Shaping a helical minibinder against an archaeal thioredoxin

The target is thioredoxin-1 from an unclassified archaeon, a member of a family of small proteins that exchange disulfide bonds through a pair of cysteines. The binding site is a mostly nonpolar patch around that pair, formed by the start of a helix and the loops beside it.

Target sequence: MAIVEVTSADWEKEVLKSSLSVLVDFHSPYCPPCFIMEKILVNIAENYSERVKFVRVDIDKEEEIAERYDILSVPTIAFFISGELIQGFTGVIHEKSLVKNIDAILGRV

Starting binder, 75 residues: GDDDLAAYFEAVMDEMFAGADDDDDDLMREFRDDLEAMFEKLMESDLSPEEKMRLLREMLESAKEMAEFLREMAN

This is the structural model for those sequences.
């Protein structure tokens, strides 16, 4: 499943007003760890396709979004529920740890 | 100059991928290709030579850590 790139133009629609929980991958173009994080996310996305929307945001292009959520480094994974930022993770996280965290957040519903 | 940046990039890439096993890893091959694409994009940019070198050093230091991470995942 491909991860959709989101911009300031569609941020409200795709993230803040999503009926699903949203996992946002903040990334930038000269970022080897961002490549790795994207591959991990692609591997797991299908398992969550009915519960979690996976999107990406380029912080070099979308400076307003990065500033709003205080995104200081990439990759940063941010989990949103009903438009509210619930939890963030900076750096590459192992697939097993990421799944554990997603499941814990979804269990809080 | 651009020749210095390319020489540096090639030297680090050779060292980083010197132990790569061809059987190990489609993902490692994709990572190498991605790093080459990142380097090409950096060289085509309008950034100053000093900024290009700074970004290239940062990129390659990150890449070394990620290559180790990928090898650990394969095992």
């Amino acid at each position: 499943m491909a991860i959709v790139e989101v911009t300031s133009a569609d941020w409200e629609k795709e993230v803040l007003k999503s009926s699903l929980s949203v996992l946002v991958d903040f990334h930038s173009p000269y970022c080897p760890p961002c490549f790795i994080m994207e591959k991990i996310l692609v591997n797991i996305a299908e398992n969550y396709s009915e519960r979690v929307k996976f999107v990406r945001v380029d912080i070099d292009k979308e400076e307003e979004i990065a500033e709003r959520y205080d995104i200081l480094s990439v990759p940063t994974i941010a989990f949103f529920i009903s438009g509210e930022l619930i939890q963030g993770f900076t750096g590459v996280i192992h697939e097993k740890s990421l799944v554990k965290n997603i499941d814990a957040i979804l269990g809080r519903v | 100059g651009d020749d210095d940046l390319a020489a540096y990039f090639e030297a680090v890439m050779d060292e980083m991928f010197a132990g790569a096993d061809d059987d190990d890893d489609d993902l490692m091959r994709e990572f190498r290709d991605d790093l080459e694409a990142m380097f090409e994009k950096l060289m085509e940019s309008d950034l100053s030579p000093e900024e290009k070198m700074r970004l290239l050093r940062e990129m390659l230091e990150s890449a070394k850590e990620m290559a180790e991470f990928l090898r650990e995942m394969a095992n």

The binder's second and third helices cover the target's Pro32, Pro33, Phe35, Ile36 and Lys39, which lie in the helix, and reach loop residues Tyr30, Cys31, Val92 and His94. All structures and binding outcomes here come from computer prediction, and none has been measured. Every replacement is in the binder, and each mutant is built from and compared with the incumbent, the best design so far.

The first mutant combines L42G and A63S. Leu42, in the second helix, lies against the target's Tyr30, and Ala63, in the third, against its Pro32. Predicted affinity is far lower, and the model cannot place the binder reliably. Glycine removes a side chain and tends to loosen helices, while serine brings a hydroxyl to a nonpolar contact. Either could be responsible.

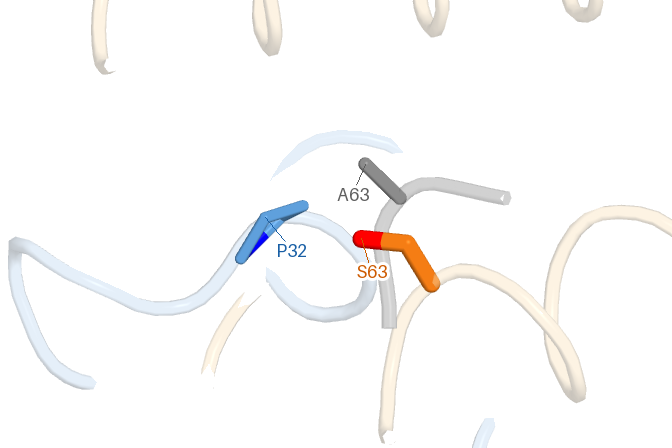
A63S beside target Pro32, with the old side chain in gray, the new one in orange and target residues in blue. The close-ups each come from a single predicted structure, whose polar contacts are dashed; the text follows the consensus of the predictions, so the two can differ.

Next come F31M and S45I. Phe31, in the second helix, spans the target's Pro32, Phe35 and Ile36, whereas Ser45, in a loop, only grazes its Tyr30. The pair is predicted to be very harmful, leaving no dependable binding arrangement. Flexible methionine may be a poor substitute for a broad ring, though the loop change could also matter.

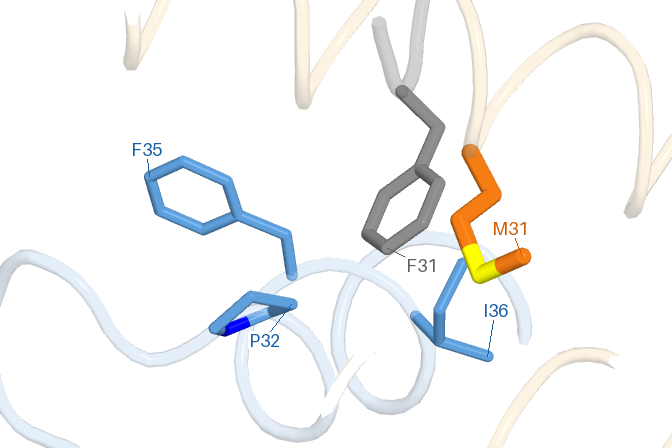
F31M with target Pro32, Phe35 and Ile36.

D3A alters a first-helix residue with no lasting target contact, and its partner S62E a third-helix serine resting on the target's Pro32 and Pro33. Predicted affinity is higher, so this mutant becomes the incumbent. Ala3 remains out of contact and Glu62 keeps both prolines. The binder's Asp34 gains a salt bridge to target Lys39, and its Leu35 and Met38 reach target Phe35. Glutamate may help by favoring the helix more than serine does, but the two replacements cannot be separated.

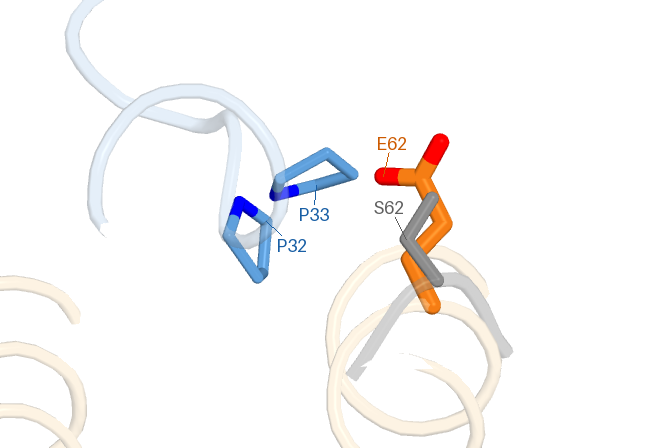
S62E next to target Pro32 and Pro33.

L55Q and A63G both fall in the third helix, where Leu55 touches the target's Tyr30 and Ala63 its Pro32. Together they are predicted to be harmful. Gln55 still reaches the tyrosine, but Gly63 hardly meets the proline, and the recently gained salt bridge disappears. Losing alanine's methyl group and its helix stability is a plausible cause.

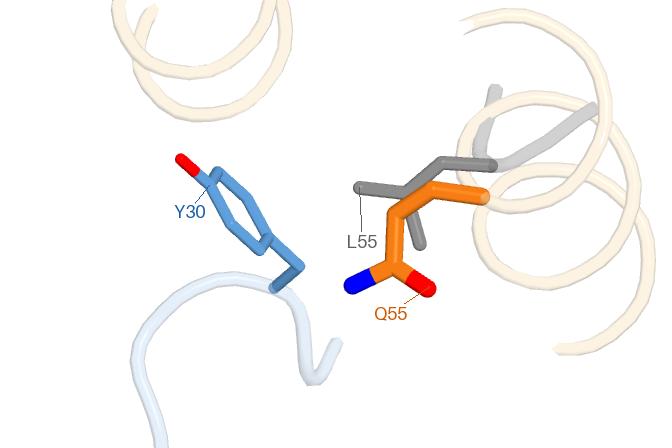
L55Q beside target Tyr30.

Another mutant pairs F31M with F69L. Phe31 covers the target's Pro32, Phe35 and Ile36, while Phe69, late in the third helix, meets its Ile36, Ile40, Val92 and His94. Computed affinity falls steeply, and the binder's position becomes uncertain. Both sites trade a ring for a smaller side chain, which probably leaves nonpolar surface uncovered.

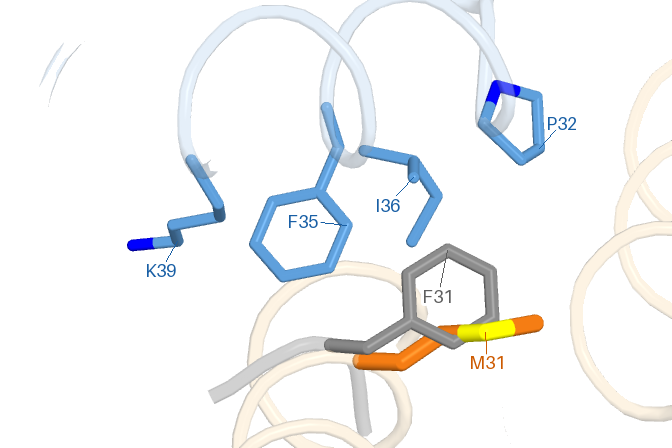
F31M among target Pro32, Phe35, Ile36 and Lys39.

F69Y, on its own, adds a hydroxyl to the ring that sits among the target's Ile36, Ile40, Val92 and His94. Predicted affinity is lower. Tyr69 forms a hydrogen bond with His94 and keeps Ile36, but lets go of Ile40 and Val92. The new bond apparently does not repay the lost nonpolar contact.

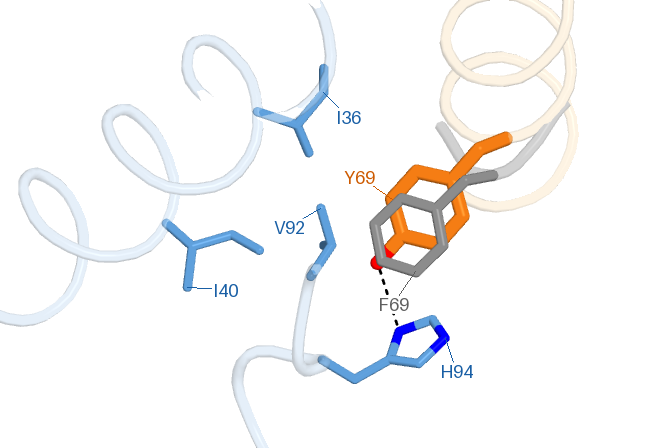
F69Y with target Ile36, Ile40, Val92 and His94.

E30W replaces a second-helix glutamate that forms a salt bridge with target Lys39, and F69T replaces the ring beside target Ile36, Ile40, Val92 and His94. The combination is predicted to be severely harmful, with no trustworthy complex. Tryptophan cannot supply the charge, and threonine is probably too short to fill the ring's place.

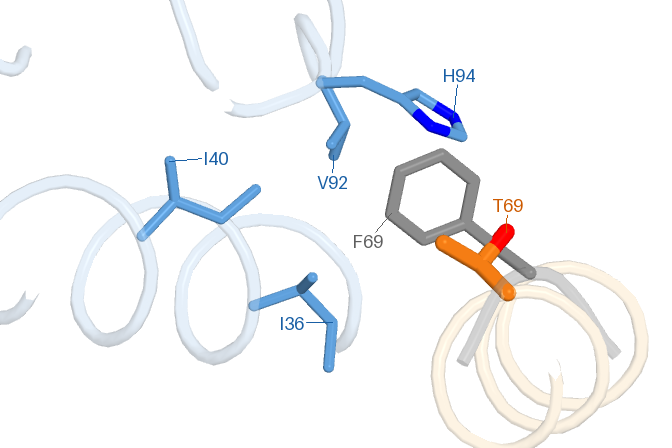
F69T facing target Ile36, Ile40, Val92 and His94.

F31V with S45I revisits the ring over the target's Pro32, Phe35 and Ile36 and the serine at the fringe of its Tyr30. Predicted affinity is again much lower, and no clear docking emerges. Valine is small and poorly suited to helices. Every mutant that gives up Phe31 has fared badly, which suggests the ring matters, although each carries a second change.

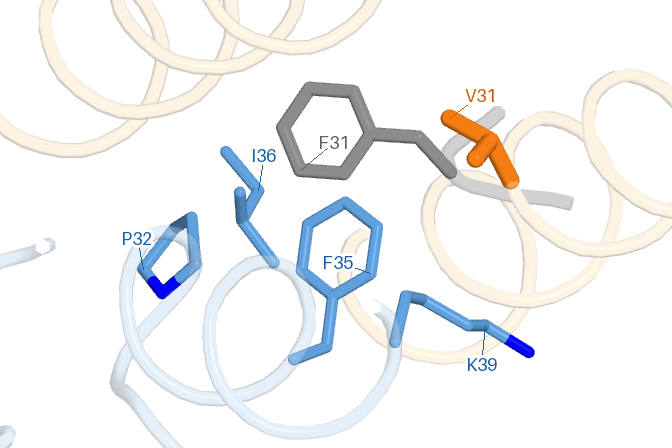
F31V near target Pro32, Phe35, Ile36 and Lys39.

M38I and F69S follow. Met38, in the second helix, stretches across the target's Tyr30, Pro32 and Phe35, and Phe69 covers its Ile36, Ile40, Val92 and His94. The prediction is a large loss of affinity, without a reliable placement. Branched isoleucine may lack methionine's reach, and serine leaves little to cover a nonpolar patch.

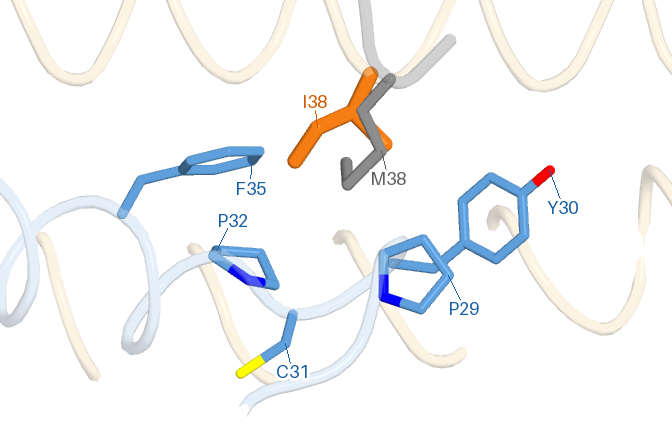
M38I with target Pro29, Tyr30, Cys31, Pro32 and Phe35.

E30Q and E62R exchange two glutamates, the first paired with target Lys39 and the second lying over target Pro32 and Pro33. This mutant is predicted to bind more weakly. Gln30 holds the lysine through a hydrogen bond instead of a salt bridge. Arg62 keeps Pro33 and bonds to the backbone of target Val74, but leaves Pro32. The lost charge pairing or the lost proline contact may outweigh that addition.

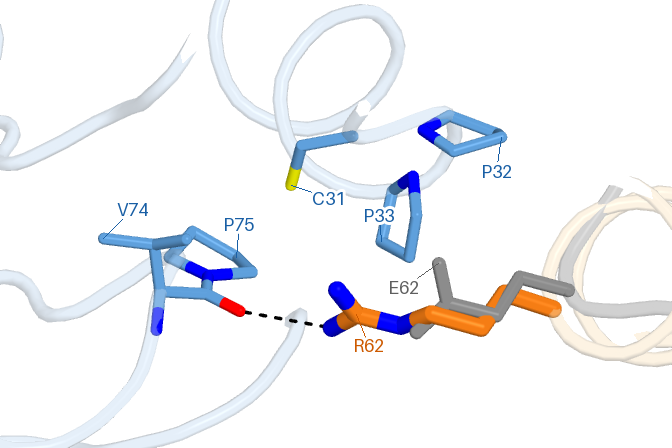
E62R with target Cys31, Pro32, Pro33, Val74 and Pro75.

Two methionines change in M38F and M66E. Met38 contacts the target's Tyr30, Pro32 and Phe35, and Met66, in the third helix, its Pro33, Ile36 and Val92. Expected affinity drops sharply, and the model settles on no convincing complex. A rigid ring may crowd position 38, while glutamate at 66 would press a charge against nonpolar surface.

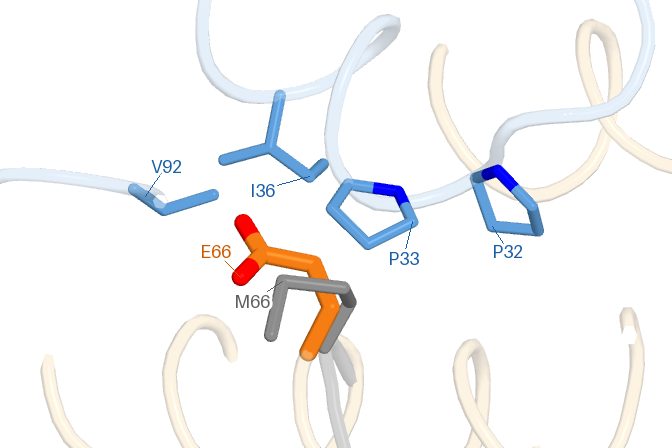
M66E, laid onto the earlier design's pose, with target Pro32, Pro33, Ile36 and Val92.

D34M and E62F make two acidic positions nonpolar. Asp34, in the second helix, touches target Phe35 and pairs with Lys39, while Glu62 lies on the target's Pro32 and Pro33. The result is predicted to be very harmful, and the binding arrangement is unresolved. Phenylalanine may be too bulky over the prolines, but there are no dependable contacts to confirm that.

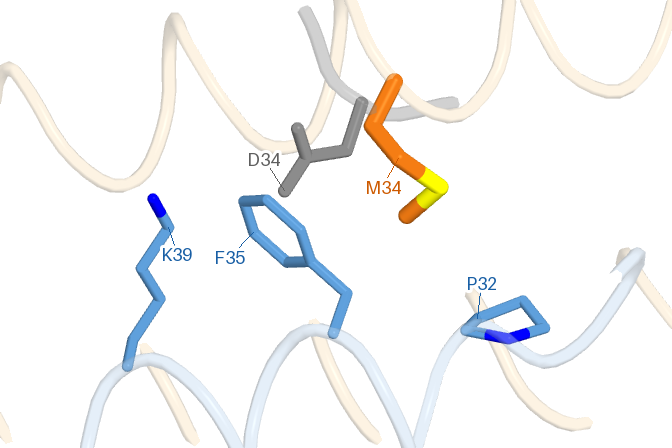
D34M beside target Pro32, Phe35 and Lys39.

D34A and L55Q change that same aspartate, with its links to target Phe35 and Lys39, and the leucine against target Tyr30. The pair is predicted to be helpful and gives a new incumbent. Ala34 keeps Phe35 without the salt bridge, and Gln55 keeps Tyr30. The contacts do not explain the gain, though alanine's strong preference for helices may contribute. Since L55Q is tolerated here, A63G looks the likelier cause of the earlier loss.

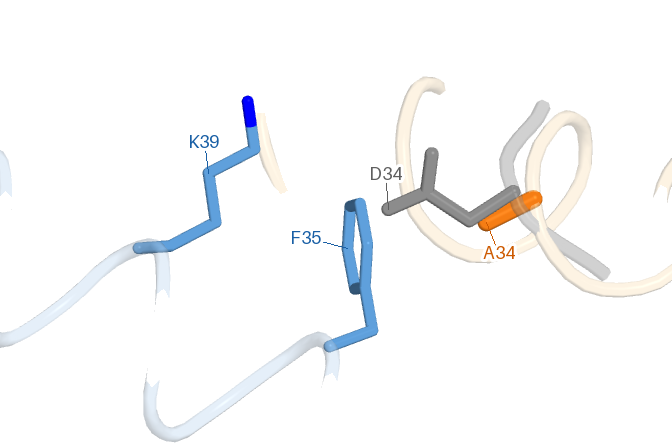
D34A with target Phe35 and Lys39.

M38R alone alters the methionine that now lies across the target's Tyr30, Cys31 and Pro32. Predicted affinity is far lower, and the binder has no well-defined position. This time the loss belongs to one replacement. Arginine has the length, but its charged tip probably cannot be accommodated in this nonpolar spot.

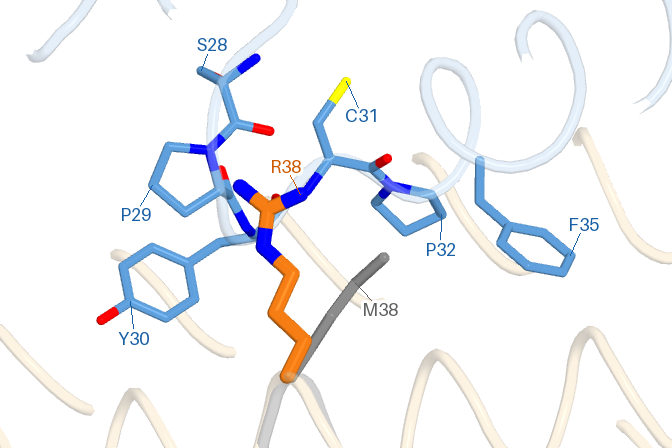
M38R, laid onto the earlier design's pose, with target Ser28, Pro29, Tyr30, Cys31, Pro32 and Phe35.

L27F joins M66E in the next mutant. Leu27, in the second helix, touches target Lys39, and Met66 covers target Pro32, Pro33 and Ile36. The pair is predicted to do substantial harm. Phe27 extends its contacts to Phe35 and Ile36, but Glu66 loses Pro32, and the binder's Phe69 slips off target Val92. Both M66E mutants fare badly, so a poorly solvated charge is the natural suspect.

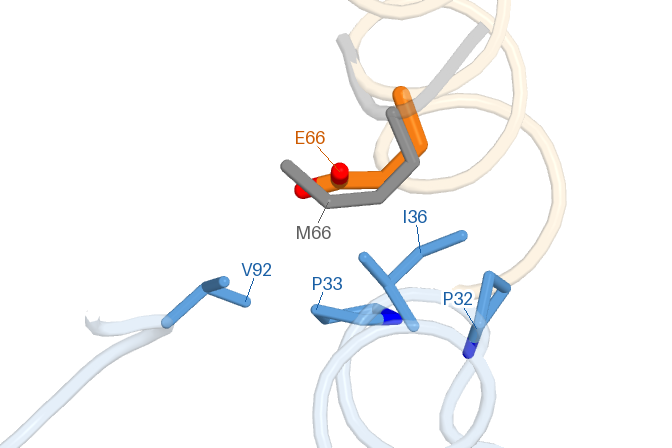
M66E against target Pro32, Pro33, Ile36 and Val92.

L47M changes a single leucine, in the loop between the second and third helices, that has no consistent contact with the target. Predicted affinity rises, and the mutant takes over as incumbent. Met47 reaches the target's Tyr30, and the binder's Lys41 regains a contact with target Pro29. The longer, unbranched chain seems to help enclose the tyrosine ring.

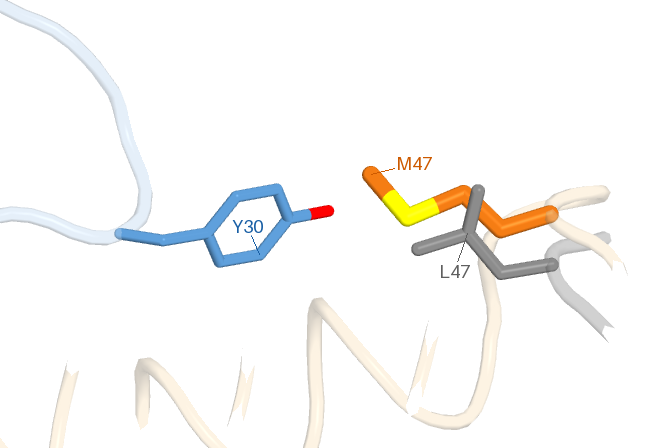
L47M next to target Tyr30.

A34V and K41L both sit in the second helix, with Ala34 against the target's Phe35 and Lys41 along its Pro29 and Tyr30. Computed affinity is much lower. Val34 keeps Phe35, and Leu41 keeps Tyr30 but misses Pro29. So small a contact change hardly explains so large a drop, although valine's weaker fit to a helix may contribute.

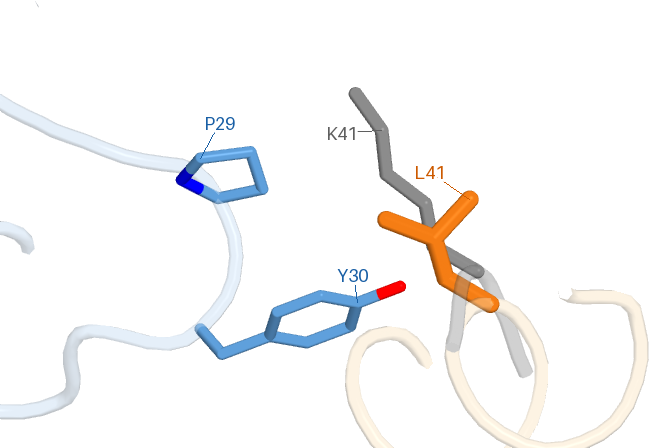
K41L with target Pro29 and Tyr30.

E30D and M59A shorten the glutamate paired with target Lys39 and a third-helix methionine that bridges target Tyr30 and Pro32. The change is predicted to be harmful. Asp30 preserves the salt bridge, while Ala59 keeps only Pro32. Reduced cover for the tyrosine is a likely reason, though aspartate also favors helices less than glutamate does.

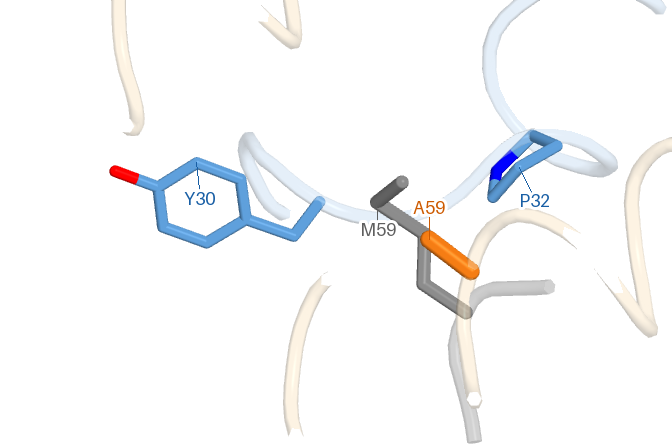
M59A beside target Tyr30 and Pro32.

The best design overall is the L47M mutant, which also carries D3A, S62E, D34A and L55Q. Its modelled interface is confident, and its predicted affinity is far higher than that of the starting binder.

Final sequence: GDADLAAYFEAVMDEMFAGADDDDDDLMREFRDALEAMFEKLMESDMSPEEKMRQLREMLEEAKEMAEFLREMAN

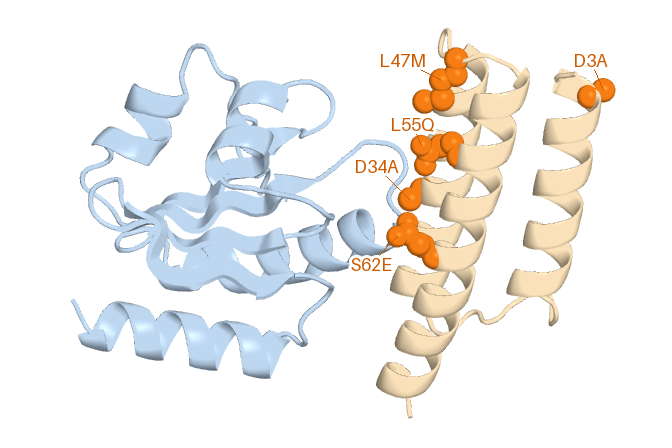
The final complex, with the target in pale blue, the binder in pale orange and side chains that differ from the start as orange spheres.

For this target, the predictions favor close, mostly nonpolar cover over Tyr30, Pro32, Pro33, Phe35 and Ile36. On the binder, that means phenylalanine at 31, across the target helix, and at 69, beside target Ile36, Val92 and His94. Flexible methionines suit 38, 59 and 66, around the prolines, and 47, where methionine joins the binder's Leu42 at the tyrosine. The evidence is most direct for 38, 47 and 69, each of which was changed alone.

The favored design also has small, helix-friendly alanines at 34 and 63, glutamate at 62 over the prolines, a long lysine at 41 reaching target Pro29, and glutamate at 30 opposite target Lys39. A second salt bridge to that lysine appears dispensable. The predictions argue against charges at 38 or 66, smaller side chains at 31 or 69, glycine in the contacting helices, and hydrogen bonds gained at the expense of nonpolar contact.